# Editing a minibinder against a BrnT family toxin

The target, a bacterial BrnT family toxin: MIDWADVRGFDWDEGNSRKSVDKHSVSQAEAEQVSFNQPLLVVADPKHSALDPRYHALGITDDGRRLHVSFTLRAANTLIRVISARDMHRKERAIHDQTSESQT

The starting design, a 94-residue minibinder: DLYEEVLAILRRLNPRLALRFMYFRRRTGDEAAAFRFVRFFLSARSADELKRAAAELLRELSPEAARLLRAMMRRNYPVFAELYPGIEREDFDQ

Backbone model:
């Protein structure tokens, strides 16, 4: 579980700043919007160790674009480092829609 | 220093709203508008008072800042609906 109260921002550098734009046409701004728009579903990736945890977010942008964002935490869990951001697949959209309906 | 005090308050209320405030300030450069919104949010006593204050602020902002503020309200509607019973989703639609 992420303690959002610890999060102070995002970790963008040369290694991740253009990957999602070049590959999926998802801007840094769109990826960041997922973190503060509702509804947001975050799950831990069980394939990664506690020393290098990975997370998958299903969320929406300000314009309603439905994204999957893969990320990790850096700087003692104070920075979100986006690994990749892309449009949701059909199954992910169904999961996200189901979760929003149950949160009413 | 005022900025950090506002962030501390927002983090205690809703950490993700604090992230939105940082995003809004960074994207618009309009720190004053962001502060005005937060003060309305913290001081409004009813759905009608919040709606009136938001409408007034939206008319005063640049088109880009207004668009971002509308997006914040629309995308965080459940937070507003919990705090101010009687707020409708369409109250924030454009």
């Amino acid at each position: 579980m992420i303690d959002w109260a610890d999060v102070r921002g995002f970790d963008w550098d040369e290694g991740n700043s253009r990957k999602s734009v070049d590959k999926h046409s998802v801007s840094q701004a769109e990826a960041e919007q997922v973190s503060f728009n509702q509804p947001l579903l975050v799950v831990a990736d069980p394939k990664h160790s506690a020393l290098d945890p990975r997370y998958h977010a299903l969320g929406i942008t300000d314009d309603g674009r439905r994204l999957h964002v893969s990320f990790t935490l850096r700087a003692a869990n104070t920075l979100i480092r986006v690994i990749s951001a892309r449009d949701m697949h059909r199954k992910e959209r169904a999961i996200h829609d189901q979760t929003s309906e149950s949160q009413t | 220093d005022l900025y950090e005090e506002v962030l501390a308050i927002l983090r205690r209320l809703n950490p993700r709203l604090a992230l939105r405030f940082m995003y809004f300030r960074r994207r618009t450069g309009d720190e004053a508008a962001a502060f005005r919104f937060v003060r309305f949010f913290l001081s409004a006593r009813s759905a009608d008072e919040l709606k009136r204050a938001a409408a007034e602020l939206l008319r005063e902002l640049s088109p880009e800042a207004a668009r971002l503020l509308r997006a914040m309200m629309r995308r965080n509607y459940p937070v507003f609906a919990e705090l101010y019973p009687g707020i409708e989703r369409e109250d924030f639609d454009q």

The site on the toxin combined hydrophobic side chains (Trp4, Val7, Phe36, Leu40) with polar and charged ones (Arg8, Glu32, Gln33, Asn37, Gln38, Asp62), spread over helices, loops and some strand. The starting binder met it mainly with helix 2 and helix 5. Each design below made a single edit to the running best and was compared with it. All structures and binding effects came from computation, and none was measured.

## L13E

The L13E substitution sharply reduced predicted affinity for the target. The binder's Leu13, in helix 1, had no steady contact with the toxin, yet with glutamate there the complex could not be modelled with confidence. No lost contact explained this. One possibility is that the leucine helped hold the binder's own helices together, a job that suits a charged side chain poorly.

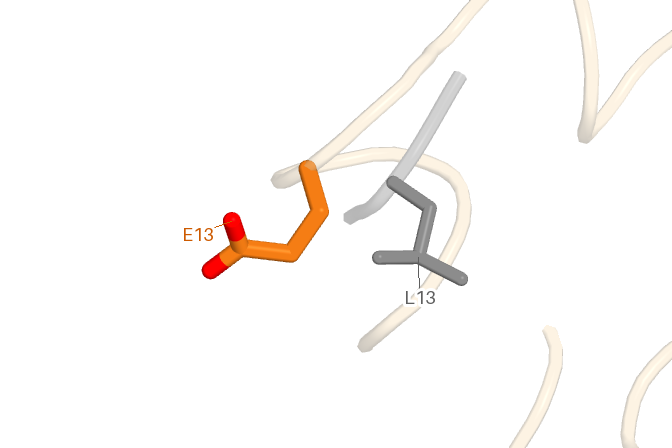
The L13E edit, with no target residue near enough to draw; in all close-ups the old side chain is gray, the new one orange and target residues blue. Dashes in these pictures mark polar contacts in a single prediction; only those that persist from model to model count as bonds in the text.

## L19R

The bottom line on L19R was much poorer predicted binding. Leu19, in binder helix 2, had nestled against the toxin's Trp4, Val7 and Phe36, and the arginine variant found no reliable placement. Those side chains offer a greasy surface with nothing to neutralize a charge, so a long, charged residue was probably a bad match in both shape and chemistry.

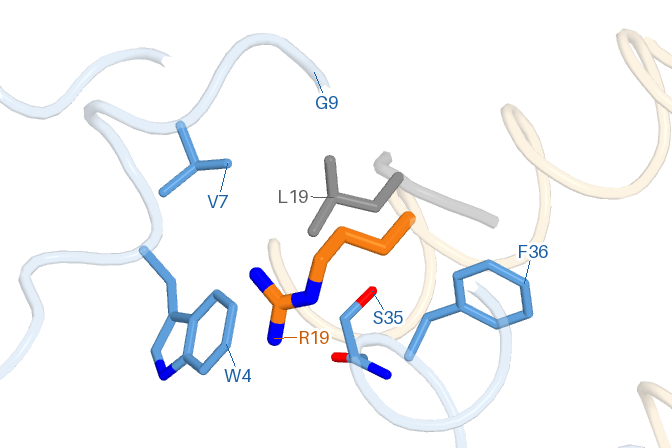
L19R, with the variant laid onto the earlier design's pose, beside target Trp4, Val7 and Phe36.

## M22Q

Introducing M22Q raised predicted binding to the target. Met22, in binder helix 2, had rested against the toxin's Arg8, whereas glutamine formed a hydrogen bond to the backbone of that residue. Glutamine has about the reach of methionine but ends in an amide, and the gain plausibly came from giving an accessible piece of loop backbone a polar partner. This design became the running best.

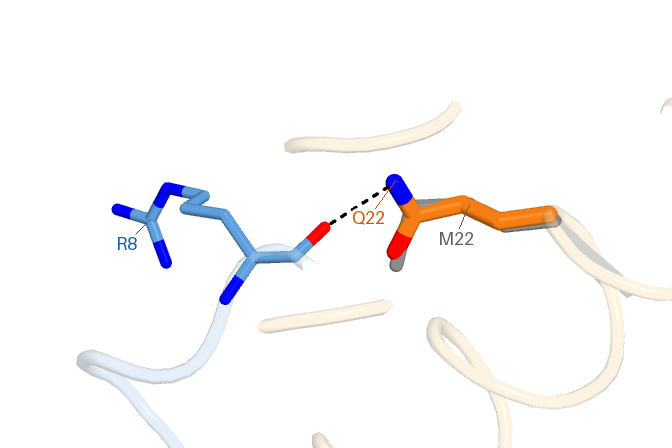
The M22Q edit beside target Arg8.

## L68F

L68F came out as a probable impairment of binding. Leu68, in binder helix 5, had only grazed the toxin's Asp62, and phenylalanine kept no steady contact with the target. A salt bridge appeared elsewhere, between binder Arg27 and target Glu32, but the design still fared worse. So marginal a lost contact explained little, and the ring may instead have disturbed the packing around helix 5.

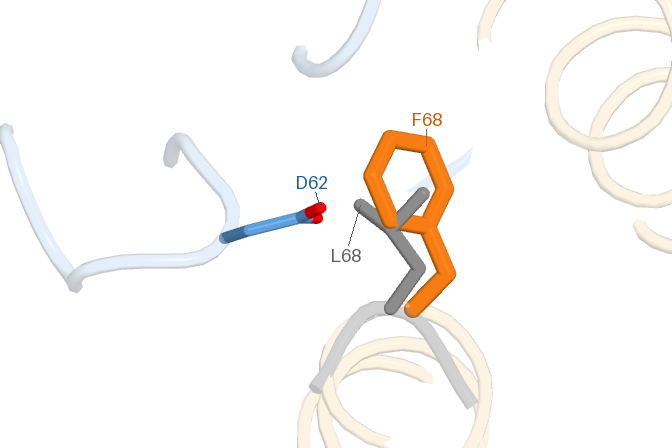
The L68F edit near target Asp62.

## N76L

The N76L substitution greatly lowered the expected affinity. Asn76, in binder helix 5, had been hydrogen-bonded to the backbone of the toxin's Phe36, and with leucine no convincing complex emerged. Leucine is close to asparagine in size, but its side chain cannot form hydrogen bonds, so it probably left a polar group on the target covered and unpaired.

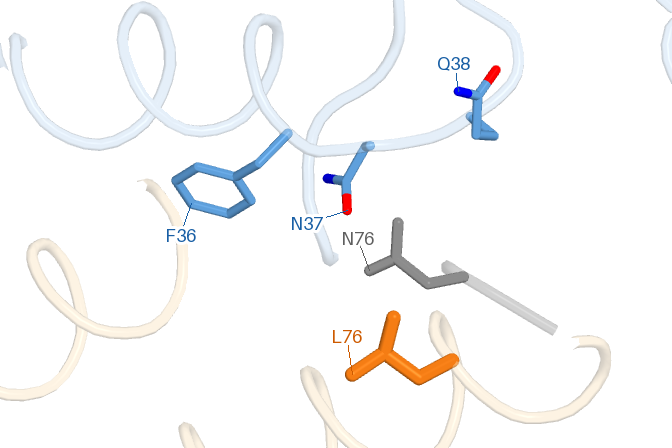
The N76L edit beside target Phe36, Asn37 and Gln38.

## R16L

For R16L, the verdict was far weaker predicted binding. Arg16, in binder helix 2, had done two jobs, lying against the toxin's Trp4, Phe36 and Leu40 while hydrogen-bonding to the backbone of Ser35 and Asn37. The leucine variant had no dependable pose. Leucine could in principle supply some of the packing, which suggested that arginine's reach and polar tip were what this spot needed.

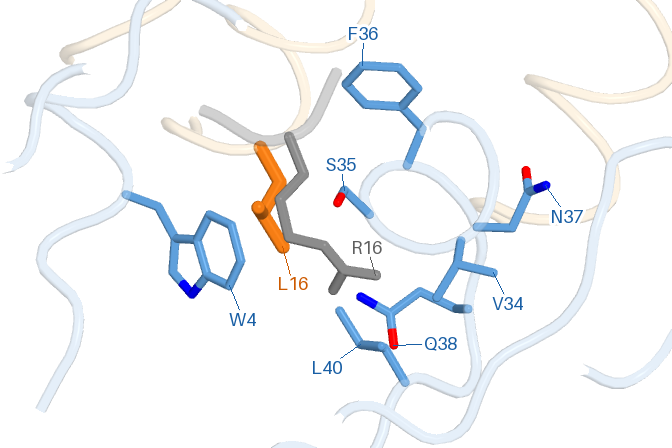
The R16L edit among target Trp4, Ser35, Phe36, Asn37 and Leu40.

## N76S

Introducing N76S lowered computed binding. Serine at binder position 76 lost asparagine's bond to the Phe36 backbone and made no steady contact of its own. Binder Arg16 also lost its bonds to the backbone of target Ser35 and Asn37, and binder Arg75 its main-chain bond with target Gln38, while binder Arg27 settled against target Ala29.

Serine is polar but was probably too short to stand in for asparagine. Together with the leucine result, this suggested that the position needed both the right length and a hydrogen-bonding group, and that it helped keep neighboring bonds aligned.

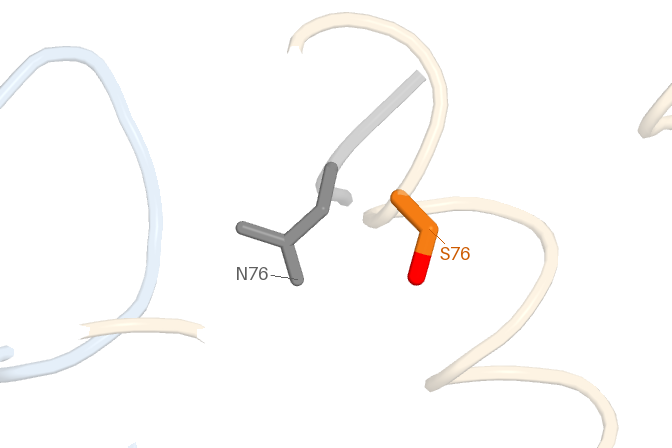
N76S, with the old binder laid onto the new pose and no target residue near enough to draw.

## R27L

R27L registered as a severe impairment of predicted binding. In the running best, Arg27 of binder helix 2 only brushed the toxin's Ala29, yet replacing it with leucine left the docking uncertain. That faint contact did not account for so large an effect. A positive charge in the neighborhood of target Glu32 may have mattered, though this remained a guess.

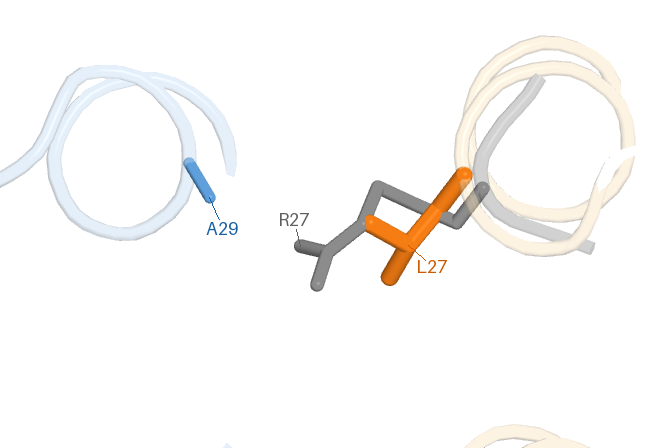
The R27L edit near target Ala29.

## L19F

The L19F substitution cut predicted affinity steeply. Phenylalanine kept binder position 19 hydrophobic, but leucine's fit against the toxin's Trp4, Val7 and Phe36 gave way to a complex that could not be placed with confidence. Since arginine had fared similarly, charge could not be the whole story. Both replacements are larger than leucine, and the simplest inference was that this patch had little room to spare.

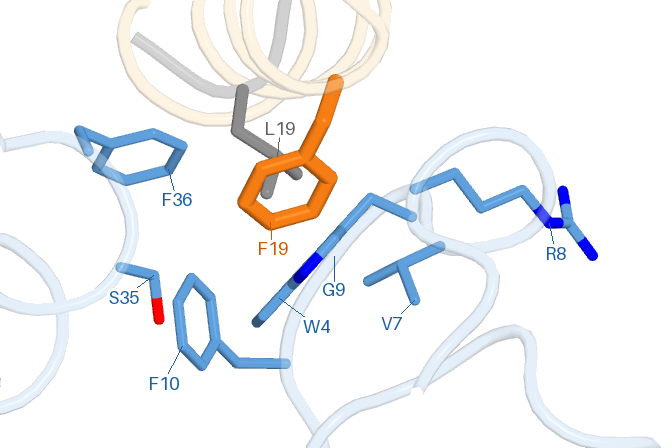
The L19F edit among target residues including Trp4, Val7 and Phe36.

## Y84W

The bottom line on Y84W was improved binding in the model. Position 84 lay in a binder loop, and neither tyrosine nor tryptophan kept steady contact with the toxin, so the interface offered no explanation. The larger ring might have packed better within the binder itself. The edit was carried forward alongside M22Q in the new running best.

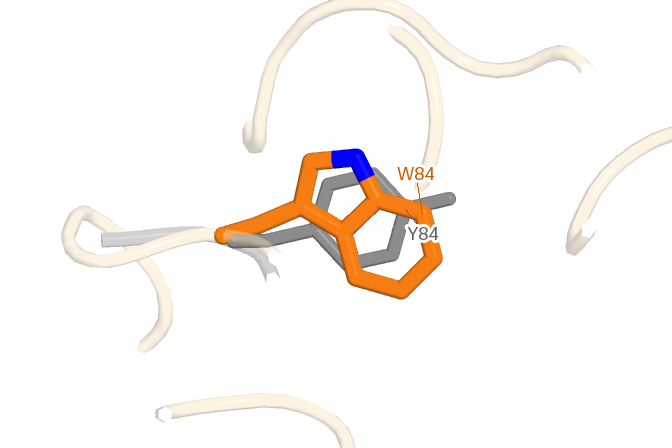
The Y84W edit, with no target residue close enough to be shown.

## L68K

Introducing L68K was predicted to weaken binding drastically. A lysine might seem a natural partner for the toxin's Asp62, which binder Leu68 just touched, but the variant yielded no trustworthy pose. With both an aromatic and a charged replacement doing worse, leucine's likelier role was to support the binder's structure around helix 5.

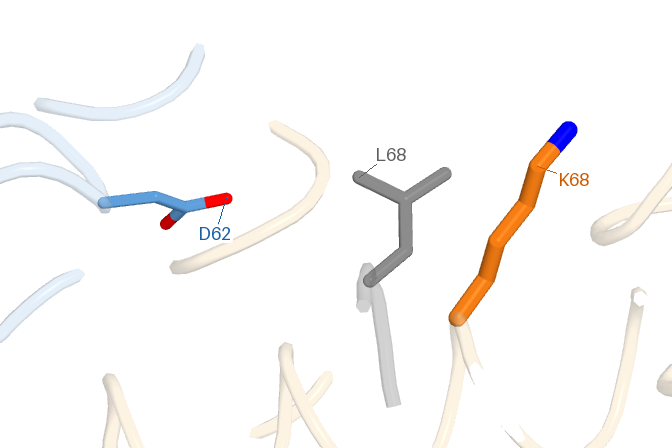
L68K, with the variant laid onto the earlier design's pose, near target Asp62.

## L83R

L83R emerged as a probable improvement in binding. Neither the old leucine nor the new arginine, in binder helix 5, made steady contact with the toxin, so direct interactions did not explain the gain. Arginine is comfortable in a helix and, if the position was exposed, would have suited solvent better than leucine. The running best now carried M22Q, Y84W and L83R.

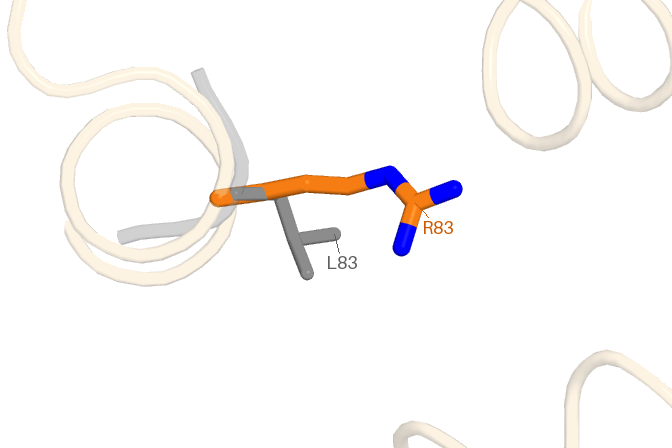
The L83R edit, with no target residue within drawing range.

## F37L

The F37L substitution was about neutral with respect to predicted affinity. Position 37, in binder helix 3, had no steady contact with the toxin as either phenylalanine or leucine. Binder Arg16 lost its packing against target Phe36, without an evident net cost. The smaller hydrophobic residue seemed to be tolerated, but it offered no advantage and was not kept.

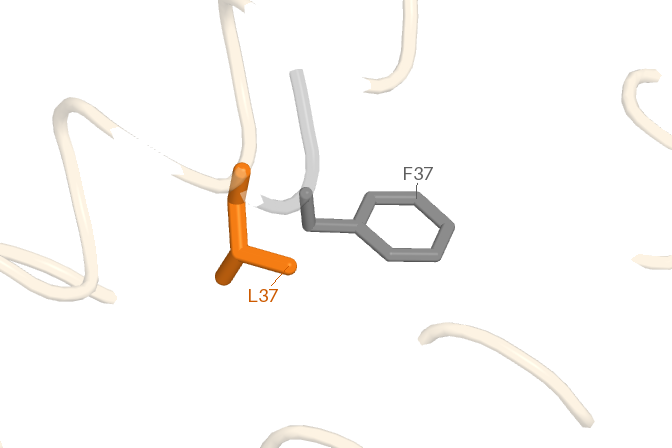
The F37L edit, with no target residue near enough to appear.

## I87L

With I87L, the upshot was essentially unchanged computed binding. Binder Ile87 sat in a loop without steady target contact, and the same was true of leucine. Exchanging these isomers preserves size and hydrophobicity, which fitted the lack of effect. The running best retained isoleucine.

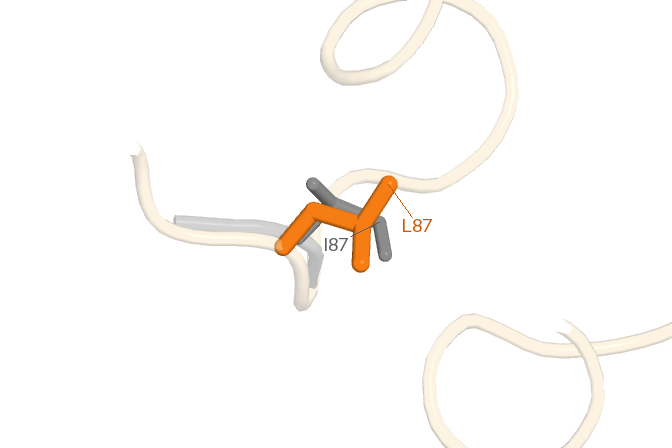
The I87L edit, with no target residue close enough to draw.

## V79Q

Introducing V79Q reduced the expected binding. Val79, in binder helix 5, lay at the very edge of contact with the toxin's Gln38, and glutamine made no more of that contact. Elsewhere, binder Arg16 lost its packing on target Phe36, and binder Arg75 lost a hydrogen bond that it made in the running best to the backbone of target Thr61. The Arg16 loss had also occurred with F37L at little apparent cost, so a disturbance around Arg75 was the more plausible cause.

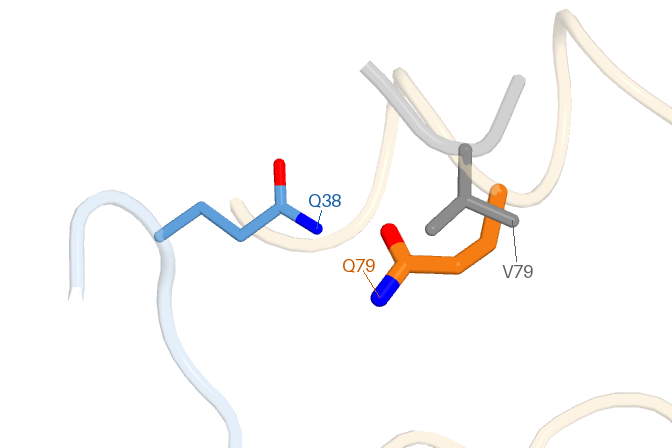
The V79Q edit near target Gln38.

## R75S

R75S amounted to a major impairment of predicted binding. Arg75, in binder helix 5, had lain against the toxin's Asn37, Ile60 and Asp62, bonded to the backbone of Thr61 and Asp62, and shared a main-chain hydrogen bond with Gln38. Serine touched and hydrogen-bonded to Asn37 alone, and binder Pro78 also lost its contact with target Gln38. The short side chain apparently could not span the distance to Ile60, Thr61 and Asp62, and its new bond was poor compensation.

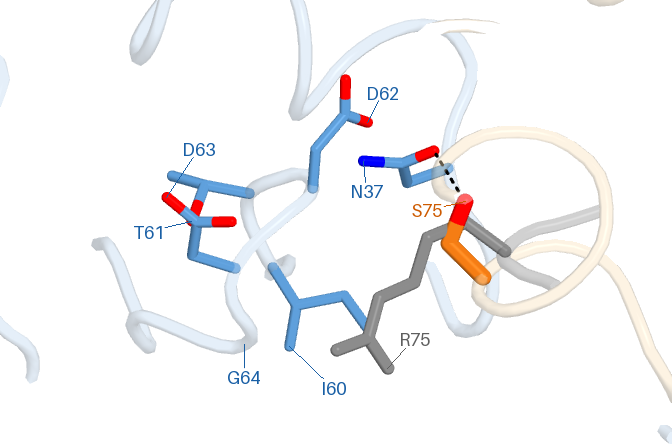
The R75S edit beside target Asn37, Ile60, Thr61 and Asp62.

## M22Q, L83R and Y84W together

The best design overall: DLYEEVLAILRRLNPRLALRFQYFRRRTGDEAAAFRFVRFFLSARSADELKRAAAELLRELSPEAARLLRAMMRRNYPVFAERWPGIEREDFDQ

With these three edits, the binder was predicted to bind far better than the starting design, and its interface was modelled with confidence. Only Gln22 among the new residues made steady contact with the toxin. The original contacts were otherwise retained, joined by hydrogen bonds from binder Arg74 to the backbone of target Asp62 and from binder Arg75 to that of Thr61, and by binder Pro78 resting on target Gln38.

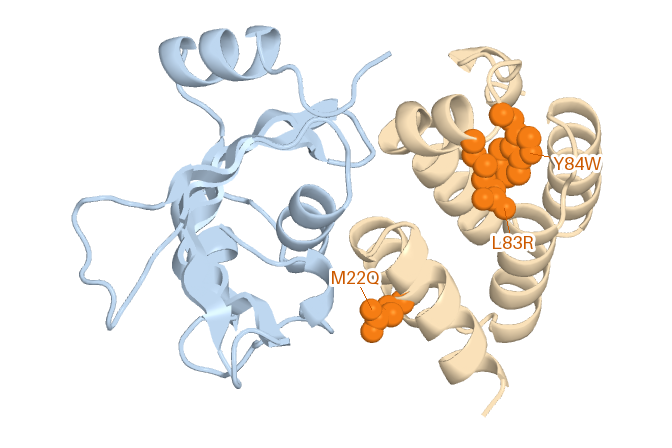
The whole final complex, with the target pale blue, the binder pale orange and the side chains that differ from the start as orange spheres.

## What this target wants from a binder

The predictions favored a compact hydrophobic contact surrounded by hydrogen bonds to the toxin's backbone. Leucine suited binder position 19, against target Trp4, Val7 and Phe36. Long arginines suited positions 16 and 75, where they combined packing with backbone bonds around target Ser35 to Asn37 and Thr61 to Asp62. Amides were preferred at position 76, as asparagine facing the Phe36 backbone, and at position 22, as glutamine facing the Arg8 backbone. Binder Tyr23 lay across target Ala29, Gln33 and Phe36, while binder Arg20 and Arg26 formed salt bridges with target Asp62 and Glu32, although none of these binder residues was tested by an edit.

The predictions argued against enlarging position 19, shortening either of the arginines at 16 and 75, or giving up the amide at 76. They also favored keeping binder Leu13, Arg27, Leu68 and Val79, despite their little or no contact with the toxin, and placing arginine at 83 and tryptophan at 84, for reasons that the contacts did not reveal.